Interviewer: A phenylalanine in one of the target's loops sits among several of the binder's strands. What are we looking at?

Designer: A bacterial Roadblock/LC7 domain-containing protein with a 64-residue minibinder. The structures and binding effects we discuss may be plausible, but all are computed, not measured.

Interviewer: The target sequence is: MTGTDLFSQYLPQIKGVDGFLVLRNDGHILAQNIEQAEKLASLSALSGINAQSIQKTMGFMPFRHLVFAREHNRSLIVFTLDKFYVGILAKTGFNLSDIIDNVYKFLFKIKIKKISDHSPKEEE

The starting binder is: DRLARIFRKIFKLDFDQLDADERDQEMDLDPEAQSVTITYRKDGRVRVLEAQNKDGGLYIRQIQ

In silico complex, binder last:
Amino acid sequence: MTGTDLFSQYLPQIKGVDGFLVLRNDGHILAQNIEQAEKLASLSALSGINAQSIQKTMGFMPFRHLVFAREHNRSLIVFTLDKFYVGILAKTGFNLSDIIDNVYKFLFKIKIKKISDHSPKEEE
Amino acid sequence: DRLARIFRKIFKLDFDQLDADERDQEMDLDPEAQSVTITYRKDGRVRVLEAQNKDGGLYIRQIQ
């Protein structure tokens, strides 16, 4: 089972997740369940590519996700990982902190599995 | 100026309404509050975007 298969299996099961995107760091879509996701993929990629520059230029403390919050509309949450980005469409009426926590729990499990595989020349 | 370009690209794609003149953009940065406010003009109207870094994430919204 590949890493992208794990995203497709687990992300849609998180309560409040309406859709997901997994992007390579150049913007290529690796997995998704969103129709016509090109605009969301572009926004997710721009957010992820520029996150470190935003943090450093603004003098901000480290952050690992961005939230494009909309009142009474679906929010987009972009998680920045070393080699890829995860975009989450959150349903209205759900607690974003709970969704974010559940996504981080899943991402942490993947990171632990990657470390235990002992692939030093592989991607992180 | 580089940062203004980055934020414009991010906000432009998300909202589809940003075709404002780059020269009319203003940025109010407060590193101690971990926030930045971007004010710009579109179609003769003043628009305001806020980015706030809190709880391990950067929260971006349109407030005007």

How do they meet?

Designer: That phenylalanine is the target's Phe60. The binder's first helix lies against the target's helical surface, from Ser42 to Met58, and its fourth strand pairs with the target strand running from His65 to Ala69. Each mutant is compared with the parent sequence, the best binder so far.

Interviewer: What does Arg2Leu/Leu13Met/Ile60Val do to the binder?

Designer: Predicted binding is essentially unchanged, so the parent stays. In the helix, Leu2 makes no steady contact, and Met13 trades target Ser42 for Leu40 and Leu43. On the fourth strand, Val60 preserves the backbone pairing and the packing against target Phe68.

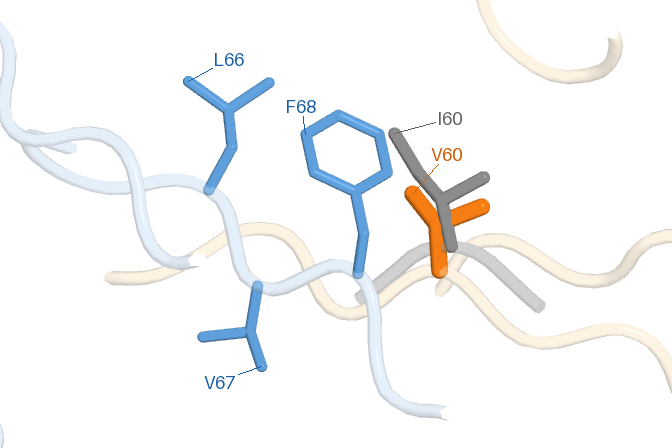
Ile60Val beside target Leu66, Val67 and Phe68, with the old side chain gray, the new one orange and target residues blue. Only one of the repeated predictions is pictured each time, with dashes for its possible hydrogen bonds; the text goes by what most predictions agree on, which may be fewer bonds.

Interviewer: And Lys9Gln, in the helix?

Designer: The predicted effect is neutral, and it isn't kept. Either side chain only grazes target Leu46.

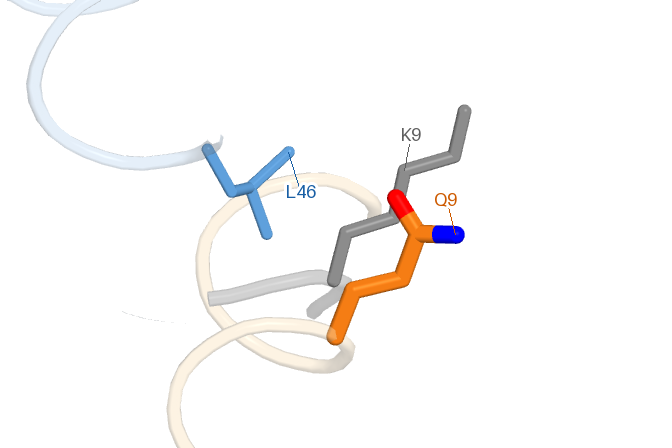
Lys9Gln beside target Leu46.

Interviewer: What about Lys9Gln/Asp14Phe/Gln62Glu?

Designer: That is a large predicted gain, and it becomes the parent sequence. Asp14 touches only target Leu43, whereas Phe14 nestles among Leu40, Leu43, Phe68, Arg70, Ser75 and Leu76. Gln9 now rests on target Leu46, and Glu62 brushes Ala69. An aromatic ring replacing a charge in a largely hydrophobic pocket is the likeliest explanation, though this mutant doesn't isolate it.

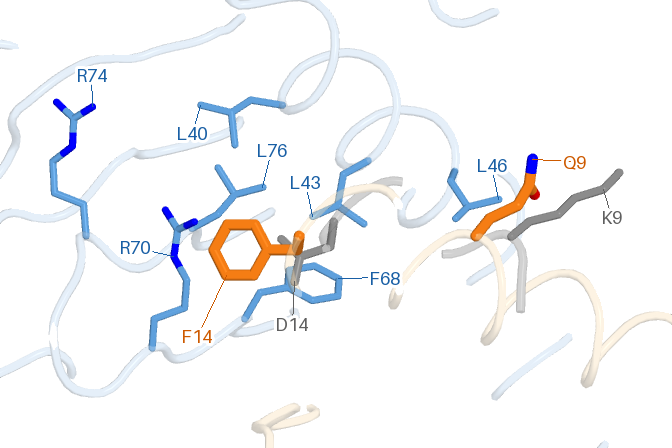
Asp14Phe and Lys9Gln with target Leu40, Leu43, Leu46, Phe68, Arg70 and Leu76.

Interviewer: How does Gly57Ser, on the fourth strand, fare?

Designer: It is predicted to weaken binding, so we leave it out. Serine adds a hydrogen bond to target His65, but the binder's Gly56 loses its own. Glycine's flexibility may suit this stretch.

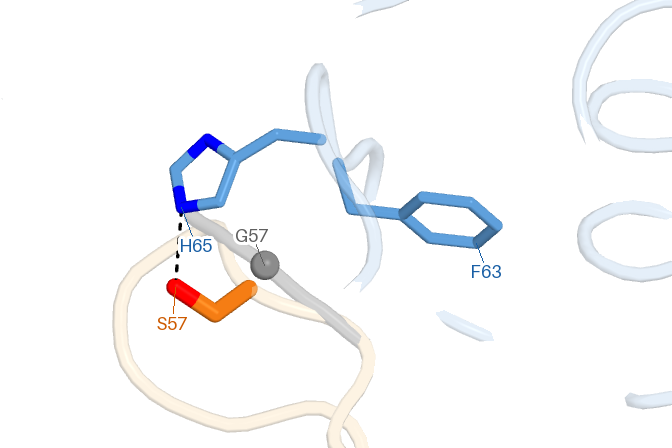
Gly57Ser beside target Phe63 and His65.

Interviewer: And Asn53Arg/Leu58Tyr/Tyr59Met, on the last two strands?

Designer: It is computed to be strongly unfavorable and is dropped. Arg53 hydrogen-bonds to the target backbone at Met61 and Pro62 but leaves Phe60. Tyr58 loses target Leu66, while Met59 still touches Val67. Poorer hydrophobic packing may be responsible, but I can't single out one substitution.

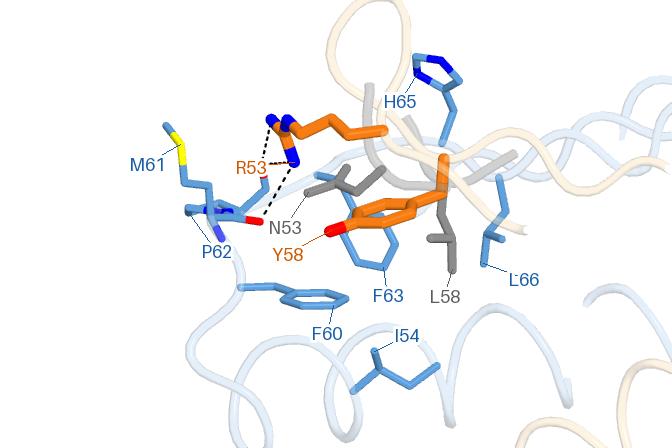
Leu58Tyr and Asn53Arg with target Phe60, Met61, Pro62, Phe63 and Leu66.

Interviewer: What happens with Phe14Tyr?

Designer: The mutant is predicted to bind more weakly, so phenylalanine stays. Tyrosine hydrogen-bonds to the target backbone at Phe68, Arg74 and Leu76, but gives up packing on Leu40 and Ser75. Those bonds may not repay the cost of burying a hydroxyl.

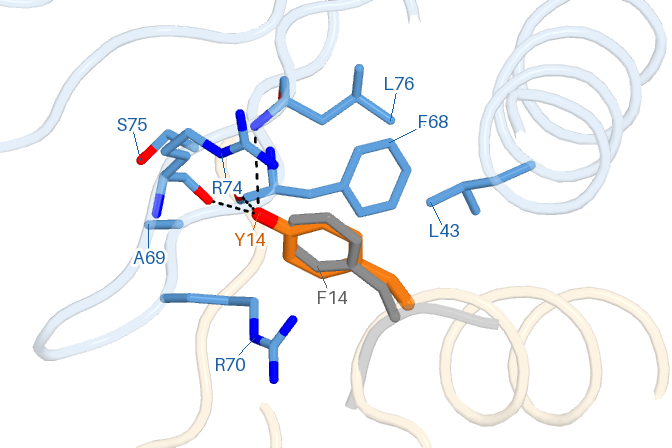
Phe14Tyr with target Leu43, Phe68, Arg70, Arg74 and Leu76.

Interviewer: And the strand substitutions Gln34His/Val36Ser/Leu58Ala?

Designer: They give a large predicted loss and are discarded. His34 lacks glutamine's hydrogen bonds to the target backbone at Gly59 and Met61, and Ser36 hardly reaches target Met58. Ala58 keeps the same neighbors with less bulk. All three could contribute.

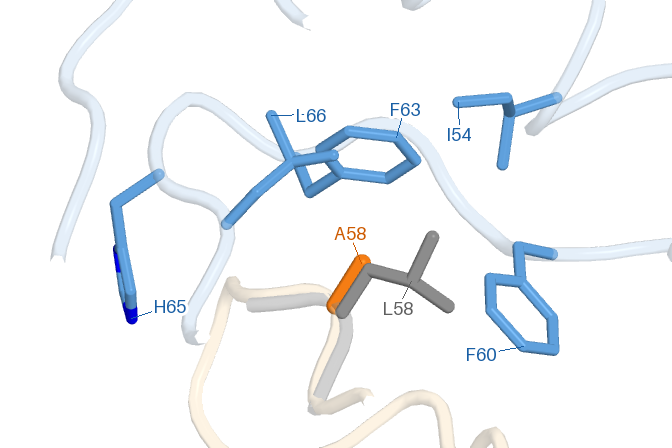
Leu58Ala with target Phe60, Phe63, His65 and Leu66.

Interviewer: What of Ile6Lys/Ile10Ala/Leu58Met?

Designer: The predicted effect is strongly negative, and the parent stands. In the helix, Lys6 loses target Leu46 and Ile54, and Ala10 only skims Leu43 and Phe68. Met58 keeps leucine's contacts, so I suspect the stripping of the helix's hydrophobic face.

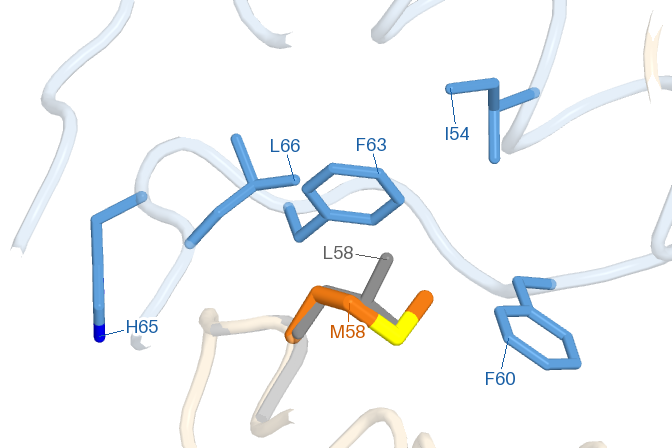
Leu58Met with target Phe60, Phe63, His65 and Leu66.

Interviewer: And Ile10Val alone?

Designer: It is predicted to weaken binding sharply, so isoleucine remains. Valine still meets target Leu43 and Phe68 and adds Leu46, but the binder's Ile6 and Gln9 lose Leu46, and its Leu13 loses target Lys39. The shorter side chain may reseat the helix, though the contacts don't fully explain so large an effect.

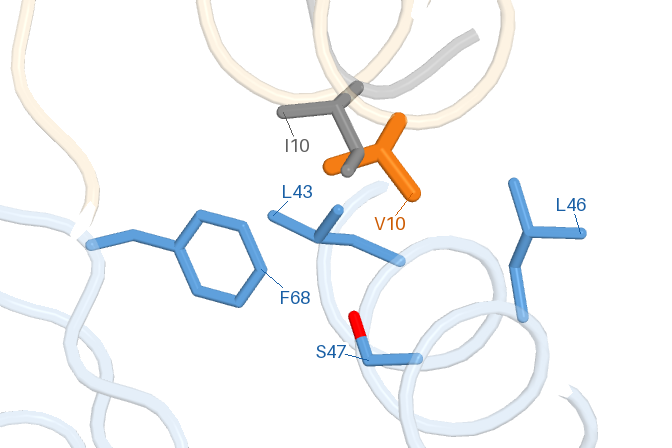
Ile10Val with target Leu43, Leu46, Ser47 and Phe68.

Interviewer: How about Gln9Phe/Phe14Met/Leu29Arg?

Designer: That mutant is predicted to bind far more weakly and is set aside. Phe9 keeps the contact with target Leu46, but Met14 makes only glancing contacts in the pocket. On the first strand, Arg29 hydrogen-bonds to target Thr57's backbone and abandons Phe60. Either loss of packing could matter.

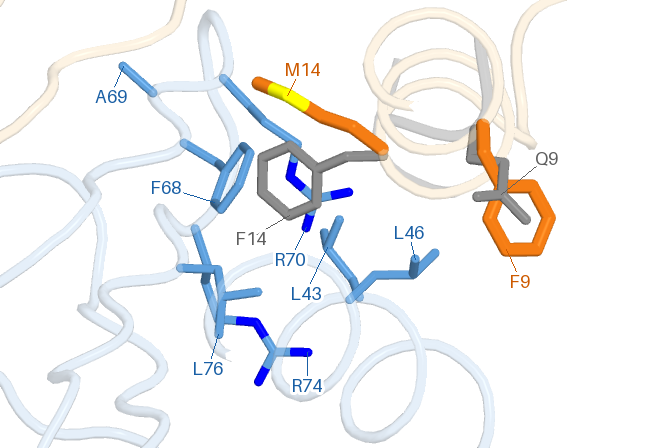
Phe14Met and Gln9Phe with target Leu43, Leu46, Phe68, Arg70 and Leu76.

Interviewer: What does Ile6Thr do?

Designer: It is computed to be unfavorable and isn't kept. Threonine holds target Leu46 and Asn50 but misses Ile54, suggesting a poorer fit to this mostly nonpolar patch.

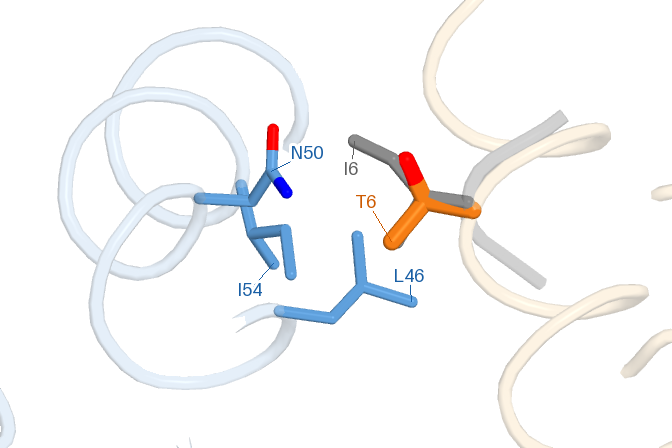
Ile6Thr with target Leu46, Asn50 and Ile54.

Interviewer: And Leu58Phe?

Designer: Predicted binding is about the same, so leucine stays. The ring keeps the strand pairing and the packing on target Phe60, Phe63 and Leu66, and also reaches Ile54 and Met58. There seems to be room, but no clear reward for filling it.

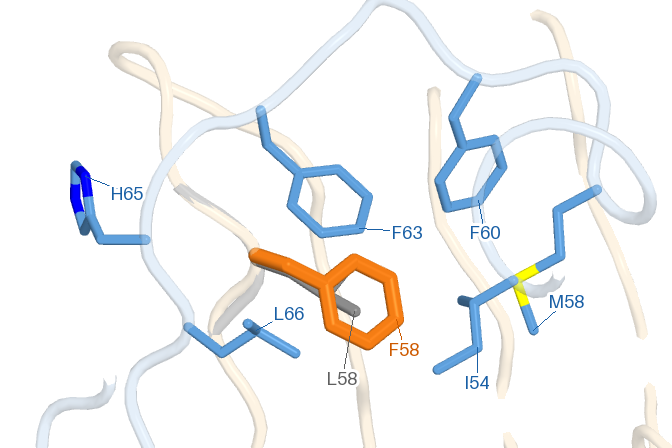
Leu58Phe with target Ile54, Met58, Phe60, Phe63 and Leu66.

Interviewer: What about Ile6Met?

Designer: It is a predicted loss, and we keep isoleucine. Methionine touches the same target residues, Leu46, Asn50 and Ile54, so the contacts don't explain it. Shape may matter as well as hydrophobicity.

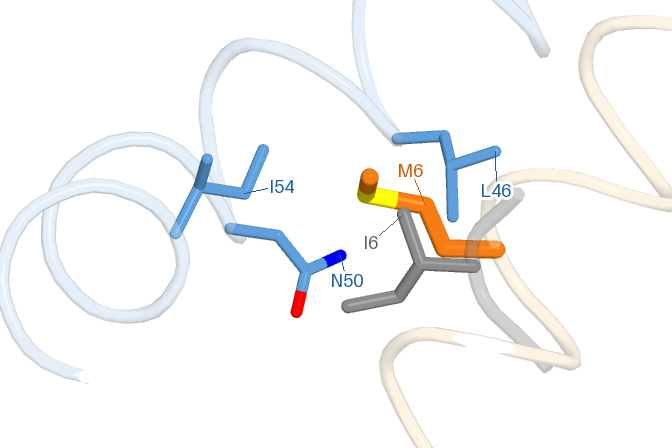
Ile6Met with target Leu46, Asn50 and Ile54.

Interviewer: And Gln34Asp/Asn53Glu/Gly57Ser?

Designer: It is computed to be highly unfavorable and is dropped. No reliable bound arrangement emerges, so the new contacts are unknown. The parent's Gln34 and Asn53 both hydrogen-bond to target Met61's backbone. Carboxylates cannot donate such bonds, which may compound the predicted cost of Gly57Ser.

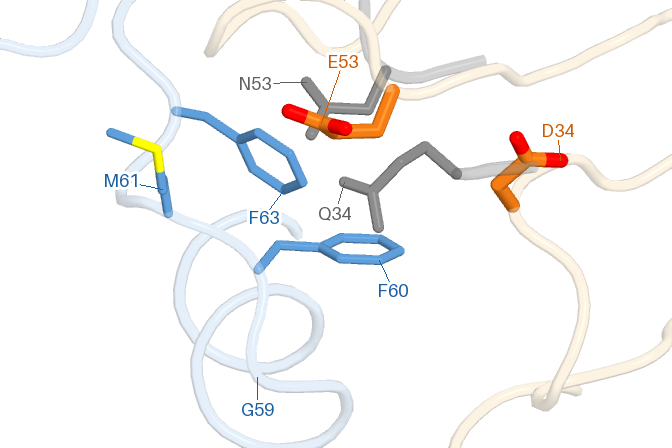
Asn53Glu and Gln34Asp with target Gly59, Phe60, Met61 and Phe63.

Interviewer: How does Phe14Tyr/Pro31Lys/Leu58Met come out?

Designer: The predicted effect is negative, leaving the parent in place. Tyr14 again trades packing on target Leu40 for backbone hydrogen bonds. Lys31, in a binder loop, only brushes target Met58, and the strand methionine adds target Ile54. The tyrosine could suffice to explain the result.

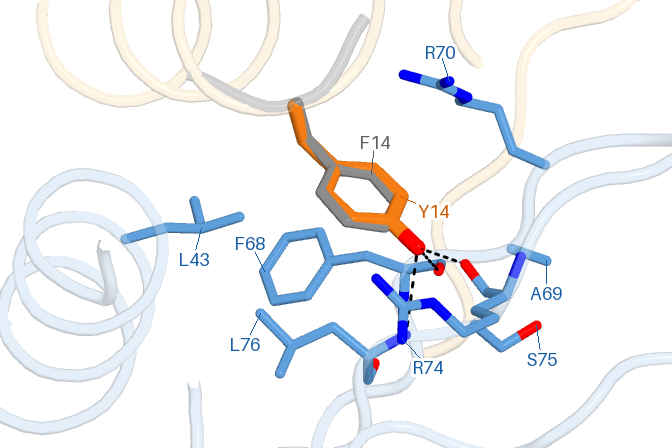
Phe14Tyr with target Leu43, Phe68, Arg70, Arg74 and Leu76.

Interviewer: And Pro31Ile by itself?

Designer: It is predicted to weaken binding, so proline stays. Neither residue makes much contact, but the binder's Gln34 loses its hydrogen bond to target Gly59. Proline's rigidity may help position that glutamine.

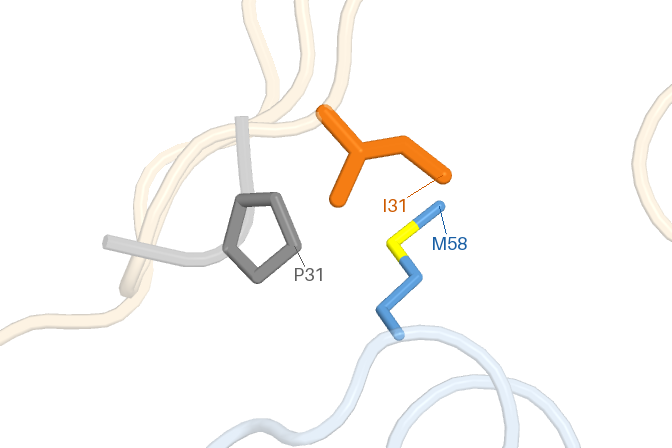
Pro31Ile beside target Met58, with the old binder laid onto the new pose.

Interviewer: What happens with Phe14Glu/Pro31Leu/Ser35Ile?

Designer: This is a predicted loss and isn't carried forward. Glu14 forms a salt bridge with target Arg70 but loses Leu40, Ser75 and Leu76, while the binder's Ile10 comes off target Leu43 and Phe68. Leu31 rests on target Gly59, and Ile35 scarcely meets Phe60. The salt bridge seems not to offset the lost packing, though removing proline may also count.

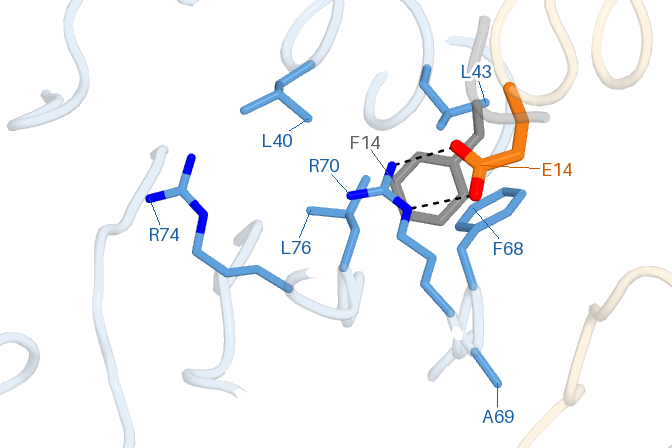
Phe14Glu with target Leu40, Leu43, Phe68, Arg70 and Leu76.

Interviewer: And Gln34Met?

Designer: The mutant is predicted to bind much more weakly, so glutamine remains. Methionine still lies against target Phe60 but loses the hydrogen bonds to Gly59 and Met61. This loop backbone appears to need the amide.

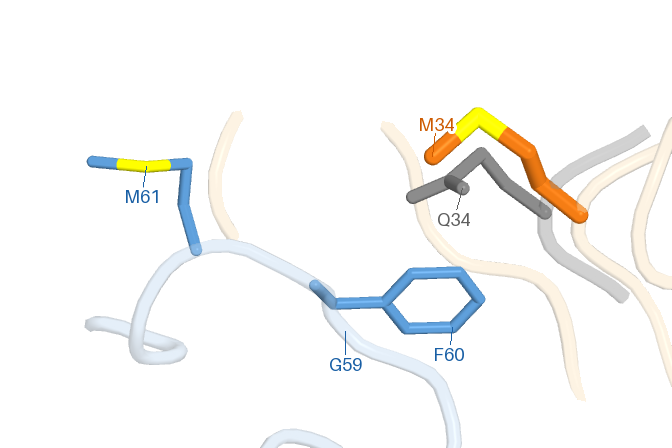
Gln34Met with target Gly59, Phe60 and Met61.

Interviewer: What about Tyr59Trp, on the fourth strand?

Designer: It is predicted to strengthen binding and becomes the parent sequence. Tyrosine packs only on target Val67, while tryptophan also reaches Leu96 and Ile100 on a target helix. The broader ring probably buries more hydrophobic surface.

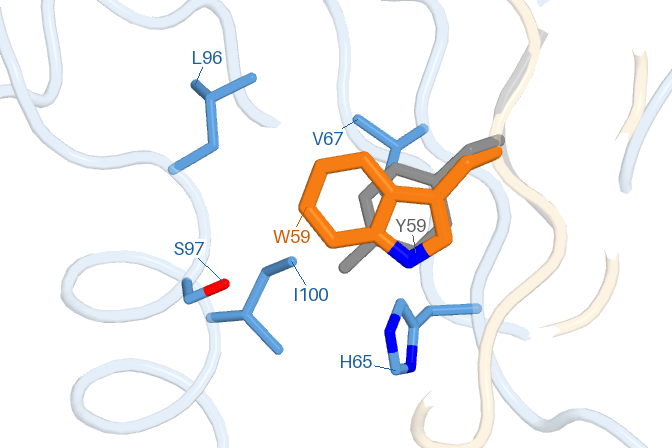
Tyr59Trp with target His65, Val67, Leu96, Ser97 and Ile100.

Interviewer: Which design is best overall?

Designer: The one carrying Lys9Gln/Asp14Phe/Tyr59Trp/Gln62Glu. It has a confidently modelled interface and is predicted to bind far more tightly than the starting binder.

Its sequence is: DRLARIFRQIFKLFFDQLDADERDQEMDLDPEAQSVTITYRKDGRVRVLEAQNKDGGLWIREIQ

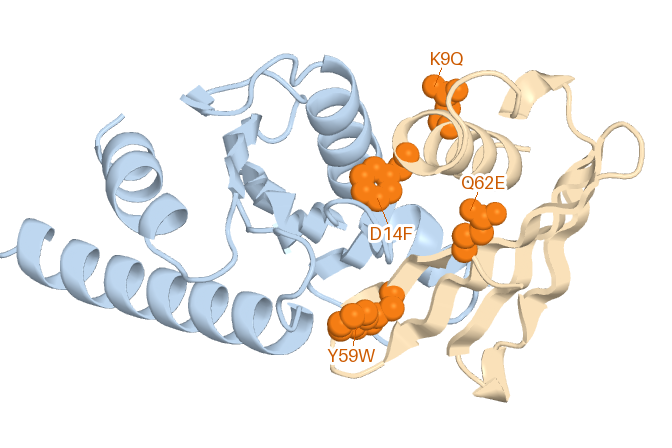
The final complex, with the target pale blue, the binder pale orange and side chains that differ from the start as orange spheres.

Interviewer: So what does this target want from a binder?

Designer: The predictions favor a closely fitted hydrophobic helix face, with Leu3 and Phe7 against target Met58, isoleucine at 6 and 10, and Phe14 in the pocket lined by target Leu40, Leu43, Phe68 and Leu76. They favor a paired fourth strand with glycine at 57, leucine or phenylalanine at 58, and Trp59 reaching target Leu96 and Ile100. Around target Phe60, they favor the binder's Gln34 for backbone hydrogen bonds and Pro31 in the nearby loop. Leu29, Val36 and Asn53 also line that site, though none is varied alone.

The predictions argue against shrinking or reshaping the two helix isoleucines, removing the amide at 34, or giving up packing at 14 for a hydroxyl or a charge.